Fitting a nanobody to a NodB homology domain

A site that mixes nonpolar side chains, exposed backbone and a positive charge poses a demanding chemical problem: a binder must cover the greasy parts while leaving the polar groups with partners. The NodB homology domain-containing protein of a Lachnospiraceae bacterium presents such a site, and the binder here is a nanobody of 118 residues. All structures and binding outcomes described are computed rather than measured.

Target sequence: MKIAFFVVGKTDDESKEAYRRIVEEGHTLGMHSYSHDYDQIYRSVDDFDKDFTKLWDLLYDIIGYRPRIYRFPGGSANQVNPDGMEKFIRYLNDKSVVYFDWNVVNKDVPPIQQIEADSIE

Starting nanobody: QVQLQESGGGLVQAGGSLRLSCAASGTTSSIDVMGWYRQAPGKERELVAGIYSNGGTFYADSVKSRFTISRDNAKNTVYLQMNSLKPEDTAVYYCAAEAGHVIVTDYWGQGTQVTVSS

Predicted complex (target, then binder):
């Protein structure tokens, strides 16, 4: 069964092997920020870009392609930045990265999907 | 390795109130967010409310202003105060938590029934 797993950034060997295993087992690898630091990453689009790019490059170096799905720390409607989340959503859209929030799931697996496969392959 | 135990469900008349509780145990230091989903018979499970470790809250539009989520960090417990209940709120309510140090995973309780009679 193919599902998605969202990951944060870690550079130890065990974590890198986990990222490889997700892809090798036919699952979709997704992103959940590098740092998972709400107060840092939502300070500005520039700060979000630094965190996003750090994770994006790390995963590319490990699995050979850039993941295309993202789950926002704090959700897509959080108020960490008082101006809201629109600028960060727009940032992902500009990079053709699709975001997801919580969906209905079975007990063992998050309700994830889906990259719109028609835009990326 | 997070276990979630709900309590507080039951039968209540329309306009009434209930308070749901969800206690988390296990590796609770890795919990990023806790919240509530609900599922009515024949319907898809839907998000109700959530609260992040930094205290930020969010709600489904259908429950906004009537439901309040709160957290007792010392007890690793979240509460859902449900006021002005309607028959449409009848569902099994599931506690959920998003947790993990590297791979982020959702954990679920077994559910508690809330029935709102007219």
């Amino acid at each position: 069964m193919k599902i998605a797993f969202f990951v944060v950034g870690k550079t130890d060997d065990e974590s890198k092997e986990a990222y490889r295993r997700i892809v090798e087992e036919g699952h979709t690898l997704g992103m959940h920020s590098y740092s998972h630091d709400y107060d840092q990453i939502y300070r500005s689009v520039d700060d979000f870009d630094k965190d996003f790019t750090k994770l994006w490059d790390l995963l590319y170096d490990i699995i050979g392609y850039r993941p295309r799905i993202y789950r926002f720390p704090g959700g897509s409607a959080n108020q960490v930045n008082p101006d809201g989340m629109e600028k960060f959503i727009r940032y992902l859209n500009d990079k053709s990265v699709v975001y997801f929030d919580w969906n209905v799931v079975n007990k063992d697996v998050p309700p994830i999907q889906q990259i719109e496969a028609d835009s990326i392959e | 390795q997070v276990q979630l135990q709900e309590s507080g469900g039951g039968l209540v008349q329309a306009g009434g109130s209930l308070r749901l509780s969800c206690a988390a145990s296990g590796t609770t230091s890795s919990i990023d967010v806790m919240g509530w989903y609900r599922q009515a018979p024949g319907k898809e499970r839907e998000l109700v409310a959530g609260i992040y470790s930094n205290g930020g809250t969010f709600y489904a539009d259908s429950v906004k202003s009537r439901f309040t989520i709160s957290r007792d960090n010392a007890k690793n417990t979240v509460y859902l105060q449900m006021n002005s209940l309607k028959p449409e709120d009848t569902a099994v309510y599931y506690c959920a938590a998003e947790a993990g140090h590297v791979i982020v995973t959702d954990y679920w309780g077994q559910g508690t029934q809330v029935t709102v009679s007219s």

Numbering runs sequentially along each chain, not by an antibody scheme, and mutations always belong to the binder. In the starting model, CDR3 residues V102 and V104 form backbone hydrogen bonds with target V8 and F6, while binder E98 makes a salt bridge with target R71. CDR1 and CDR2 lie against target H36, Y38, G74 and W102.

Round 1 introduces H101->S, I103->T and D106->L in CDR3, and modelling places the variant below the starting design. I103 originally rests on target F5 and I22, while the other two residues only graze the surface. A polar threonine may suit that greasy patch poorly, but the variant has no reliable pose from which to judge. The starting design remains the best design so far.

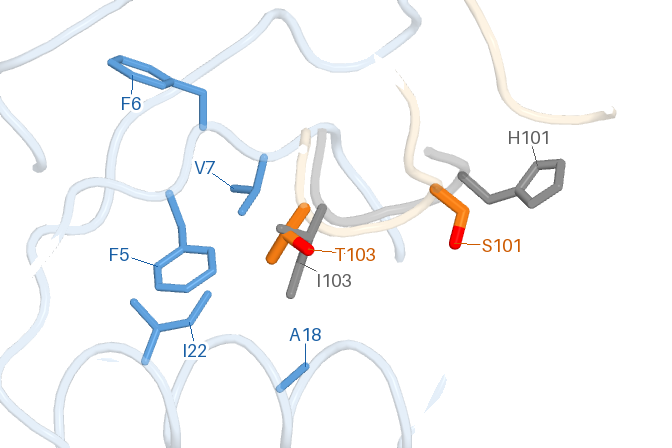
I103->T and H101->S near target F5, V7 and I22, with old side chains gray, new ones orange and target residues blue. Each close-up shows one of several predicted models, with close polar atoms joined by dashes; a bond that most other predictions lack is treated as absent in the text.

Round 2 modifies CDR2 through Y52->S, and predicted affinity holds about steady. The tyrosine lies on target G74 and G75, whereas serine makes no lasting contact and the nanobody adopts a different pose. The ring appears dispensable, but the mutation is not kept.

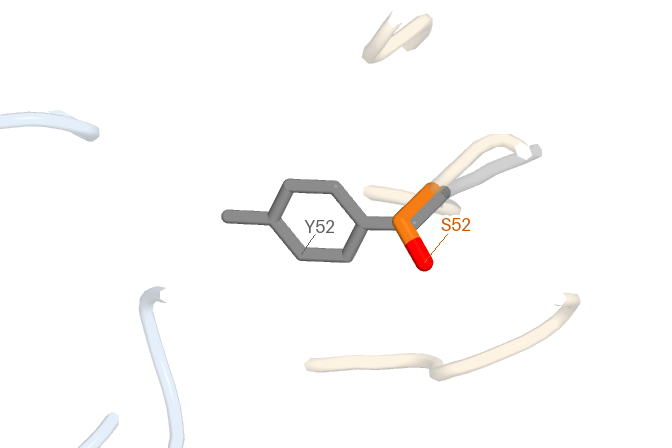
Y52->S, with the old binder laid onto the new pose and no target residue close enough to draw.

In round 3, the binder carrying S53->R, N54->T and D106->Y shows a predicted loss of affinity. In CDR2, R53 presses on target Y38, which serine only brushes, and T54 retains its contact with that ring. Y106 hydrogen bonds to target R71 and meets W102 as the pose shifts. These added contacts do not explain the loss, and the set is dropped.

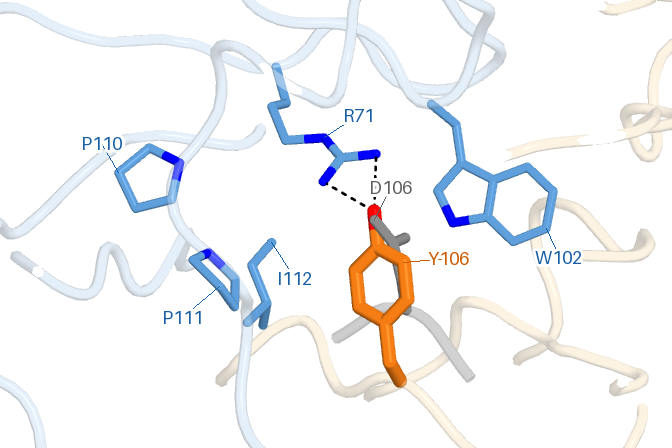
D106->Y beside target R71, W102 and P110.

In round 4, G56->S, G100->V and V102->L together make a better predicted binder. Valine at 100 reaches target H32 and H36, where glycine has no stable contact. L102 preserves the backbone bond to target V8 and the contacts with K10, S15 and Y19, while S56 in CDR2 stays free. The pose shifts, and binder E98 gains a hydrogen bond to target H32. Covering the histidine rings is a plausible benefit, although no mutation is isolated. All three enter the best design so far.

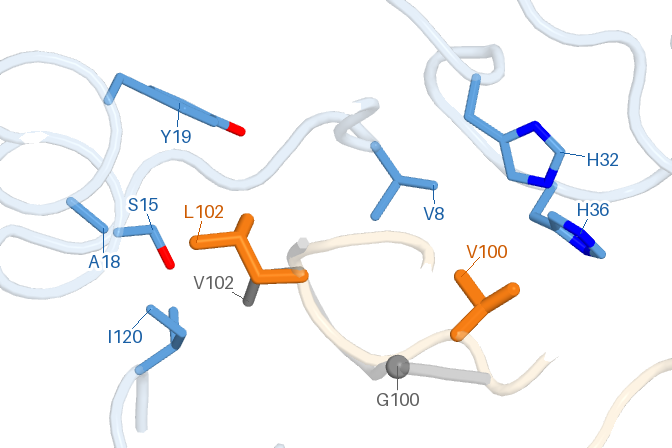
V102->L and G100->V among target S15, Y19, H32 and H36.

Round 5 tests V33->F and G35->T in CDR1 with V100->A, a combination predicted to come out behind the best design so far. In a shifted pose, residue 33 trades target W102 for G74, and residue 35 loses its faint contact with W102. Alanine at 100 still reaches target H36 but not H32. Thinner coverage of these rings may contribute, and the variant is discarded.

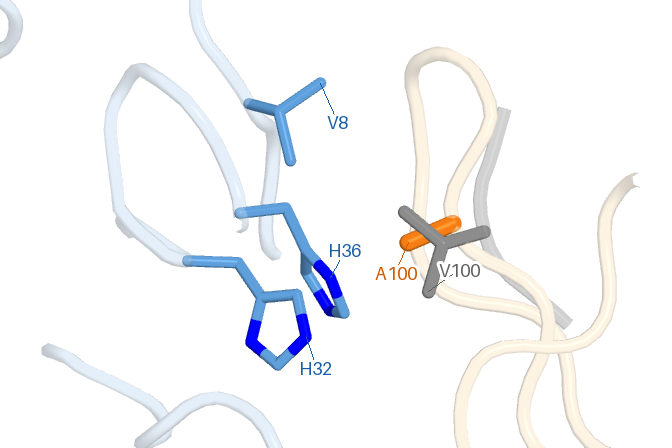
V100->A near target V8, H32 and H36.

The round 6 variant, Y52->F with L102->F, is expected to bind less tightly than the best design so far. Lacking a hydroxyl, F52 gives up a hydrogen bond to the backbone of target G74, although it adds contacts with Y38, P73 and V80. F102 additionally reaches target V7 and A18. Meanwhile, binder D32 loses its hydrogen bond to target Y38, and binder V100 leaves H32. The rings may gain surface at their neighbours' expense, and neither is kept.

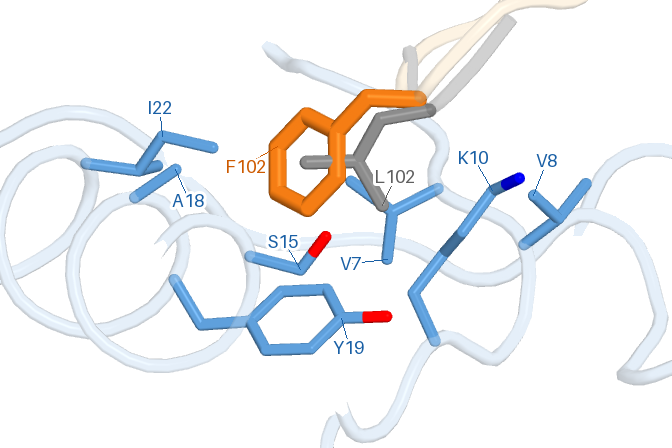
L102->F among target V7, K10, S15, A18 and Y19.

Round 7 brings Y52->R, E98->K and D106->T, which modelling places far below the best design so far. R52 retains the hydrogen bond to target G74. However, E98 and D106 both form salt bridges with target R71 in the parent design, and the variant removes both while putting a lysine near that arginine. Replacing attraction with repulsion is the likely cost. The pose shifts, and the set is rejected.

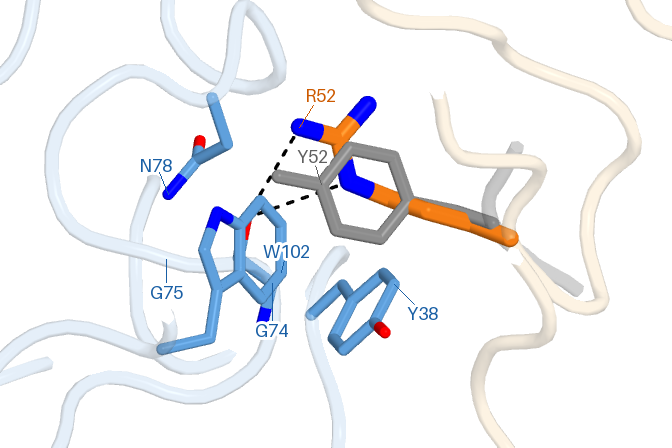
Y52->R near target Y38, G74 and N78.

Round 8 alters CDR3 through T105->L, and computed affinity is about unchanged. Threonine makes no consistent contact, and leucine only skims target Q114 and I115. The position seems to offer little surface to bury, so threonine stays.

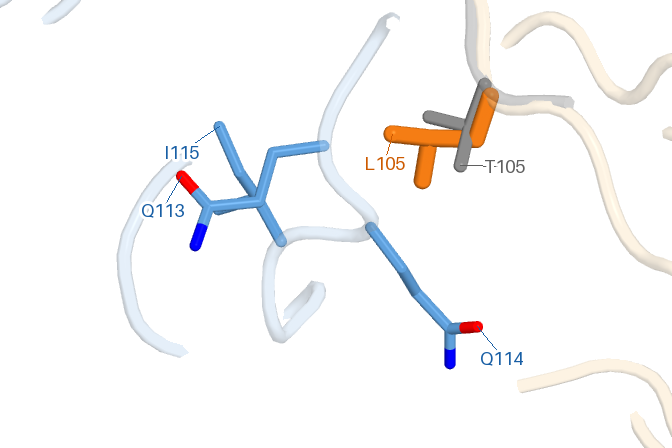
T105->L near target Q114 and I115.

In round 9, the binder carrying L102->Y and V104->R shows a large predicted loss of affinity. Both backbone bonds survive, and Y102 exchanges target Y19 for A18. R104 occupies valine's place against target F6, H32 and R71, bringing two positive charges together. The pose shifts, and binder E98 loses its bonds to target R71 and H32. Repulsion probably contributes, though the tyrosine may share the blame. Neither is retained.

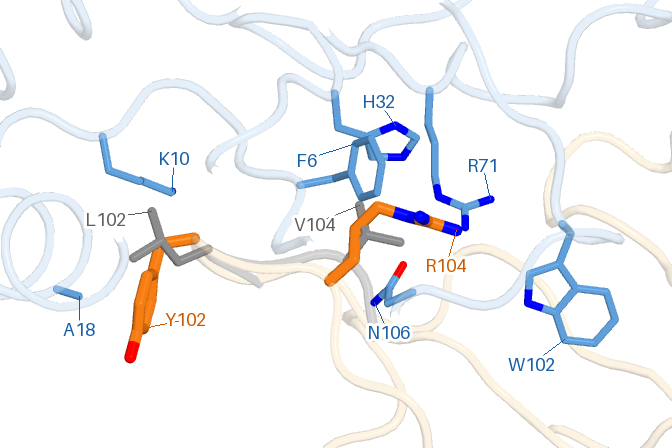
L102->Y and V104->R with target F6, K10, H32 and R71.

In round 10, D32->V in CDR1 gives a roughly equivalent predicted binder. Aspartate rests on target H36 and hydrogen bonds to Y38. In a shifted pose, valine also rests on H36 and bonds to Y38 through backbone. The negative charge therefore seems unnecessary here, but with no gain, aspartate stays.

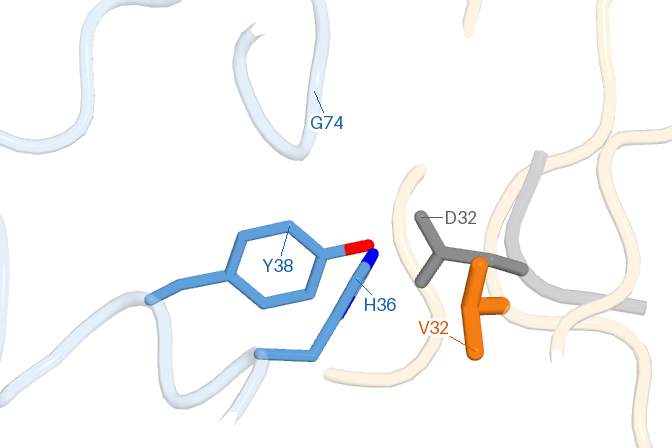
D32->V beside target H36 and Y38.

Round 11 tests V104->W, which is predicted to fall behind the best design so far. Tryptophan keeps valine's contacts, including the backbone bond to target F6, and extends to W102 and N106. Yet the pose shifts, and binder E98 again parts from target R71 and H32. This single mutation suggests that bulk at 104 disturbs the neighbouring salt bridge even without a charge. Valine stays.

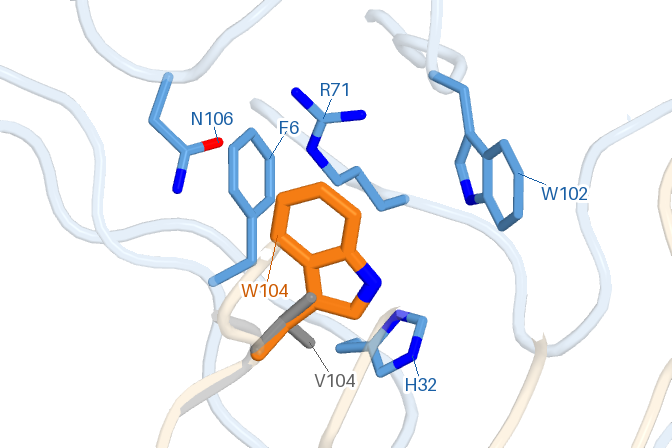
V104->W among target F6, H32, R71 and W102.

The round 12 variant, M34->Y with Y52->L, is expected to bind more tightly than the best design so far. Residue 34 in CDR1 scarcely meets target W102 before or after, though binder framework residue Y37 gains a hydrogen bond to it. L52 gives up the hydrogen bond to target G74 but lies against both G74 and Y38. A compact nonpolar group may fit this spot well, although the two effects cannot be separated. Both mutations are carried forward.

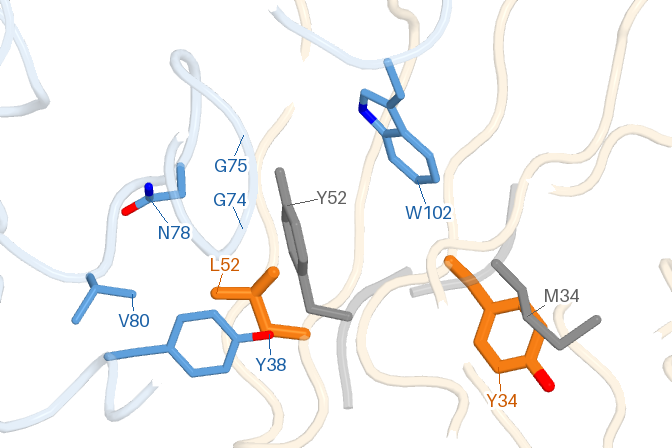
Y52->L and M34->Y with target Y38, G74 and W102.

Round 13 combines S56->M, I103->L and T105->Q, and modelling places the result below the best design so far. M56 settles on target Q79 and V80, which serine only grazes. L103 adds target V7 to its contact with F5, and residue 105 remains unengaged. The contacts give no clear reason for the decline, and the set is dropped.

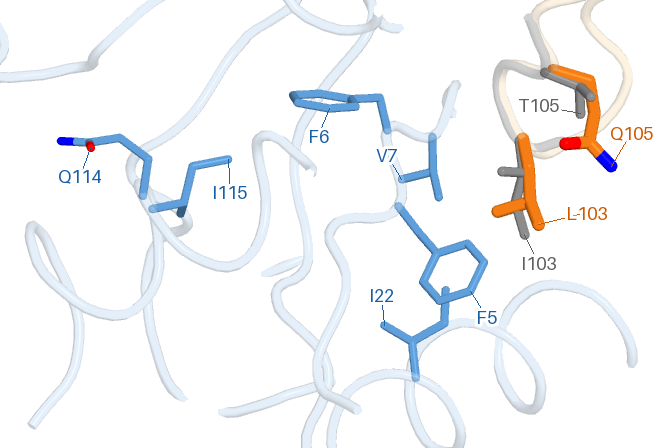
I103->L and T105->Q with target F5, V7 and Q114.

Round 14 modifies the binder through L52->I, and its predicted affinity rises. Isoleucine keeps target Y38 and G74 and adds N78. Binder D32 gains a hydrogen bond to target H36, and binder V104 and D106 gain bonds to target N103, while those from binder Y37 and N54 to target W102 and D39 disappear. Since leucine and isoleucine are isomers, the benefit probably comes from shape, with branching nearer the backbone seating the loop better. This becomes the best design so far.

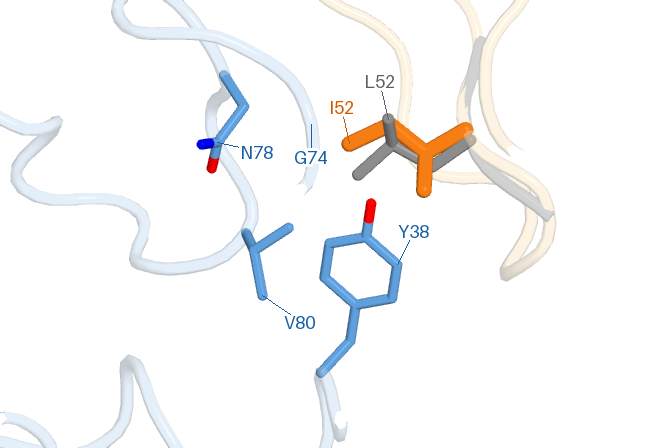
L52->I among target Y38, G74 and N78.

In round 15, the binder carrying S56->Y and V100->I shows a large predicted loss of affinity. Y56 covers target Q79 and V80, and I100 meets the same two histidines as valine. Binder F58 loses target Q79, and both hydrogen bonds to target N103 vanish. Either larger side chain might displace its neighbours, and both are discarded.

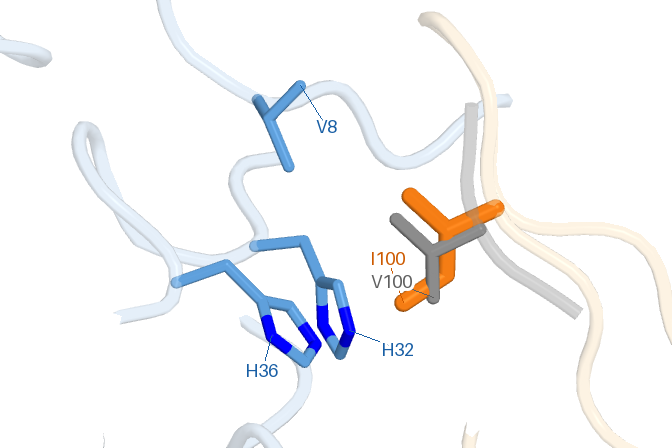
V100->I beside target V8, H32 and H36.

In round 16, S56->Y, V100->D and V104->K make a far poorer predicted binder, with no dependable pose. Two valines that cover target H32, H36 and F6 become charged, and the lysine would sit near target R71. Burial of charge and repulsion are plausible costs, but Y56 also recurs from round 15. None is kept.

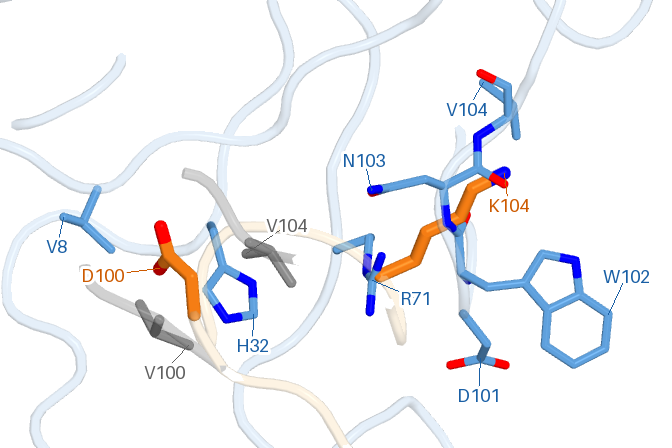
V104->K and V100->D laid onto the earlier design's pose, near target H32, R71 and W102.

Round 17 tests D32->Y with D106->A, a pair predicted to come out far behind the best design so far. Y32 still lies on target H36 and Y38 but loses the hydrogen bond to H36. A106 keeps target W102 while forfeiting the salt bridge with R71 and the bond to the backbone of N103. Binder I52, V100 and V104 each lose a contact too. Removing the acid at 106 is a likely cost, though the bulk at 32 may also matter. Both are rejected.

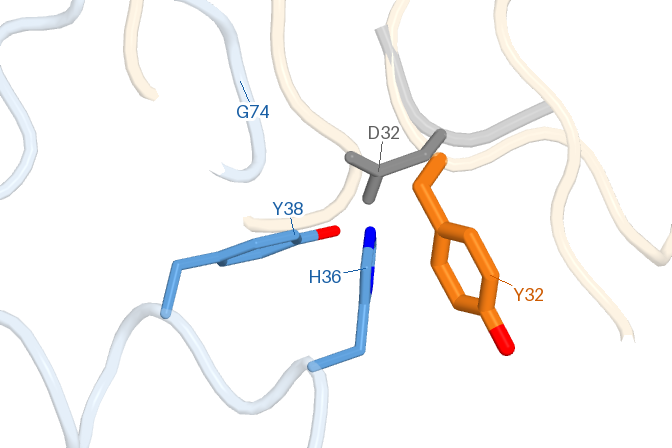
D32->Y beside target H36, Y38 and G74.

The best design overall comes from round 14 and carries M34->Y, Y52->I, G56->S, G100->V and V102->L. It is predicted to bind far better than the starting nanobody, and its interface is modelled with confidence.

Final nanobody: QVQLQESGGGLVQAGGSLRLSCAASGTTSSIDVYGWYRQAPGKERELVAGIISNGSTFYADSVKSRFTISRDNAKNTVYLQMNSLKPEDTAVYYCAAEAVHLIVTDYWGQGTQVTVSS

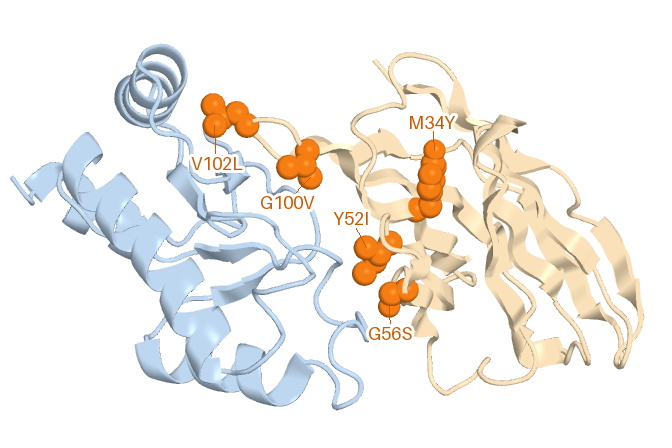
The final complex, with the target pale blue, the binder pale orange and side chains that differ from the start as orange spheres.

For this target, the predictions favor a CDR3 that pairs its backbone with target F6 and V8 and carries modest aliphatic side chains: V100 on target H32 and H36, L102 on K10, S15 and Y19, I103 on F5, and V104 on F6, H32 and R71. They also favor acids at binder 98 and 106, both facing target R71. Outside CDR3, the preferred residue at 52 is isoleucine, against target Y38, G74 and N78, with support from binder Y37 on target W102 and binder F58 on target A77, N78 and Q79. Binder position 32 accepts aspartate or valine, and 105 appears to matter little.

The predictions discourage positive charge near target R71 and bulk at binder 104. Less certainly, because the mutations come in groups, they disfavor aromatic rings at 102, large residues at 56 and departures from valine at 100. Extra contact seems to be of little use here when it costs the salt bridges and hydrogen bonds nearby.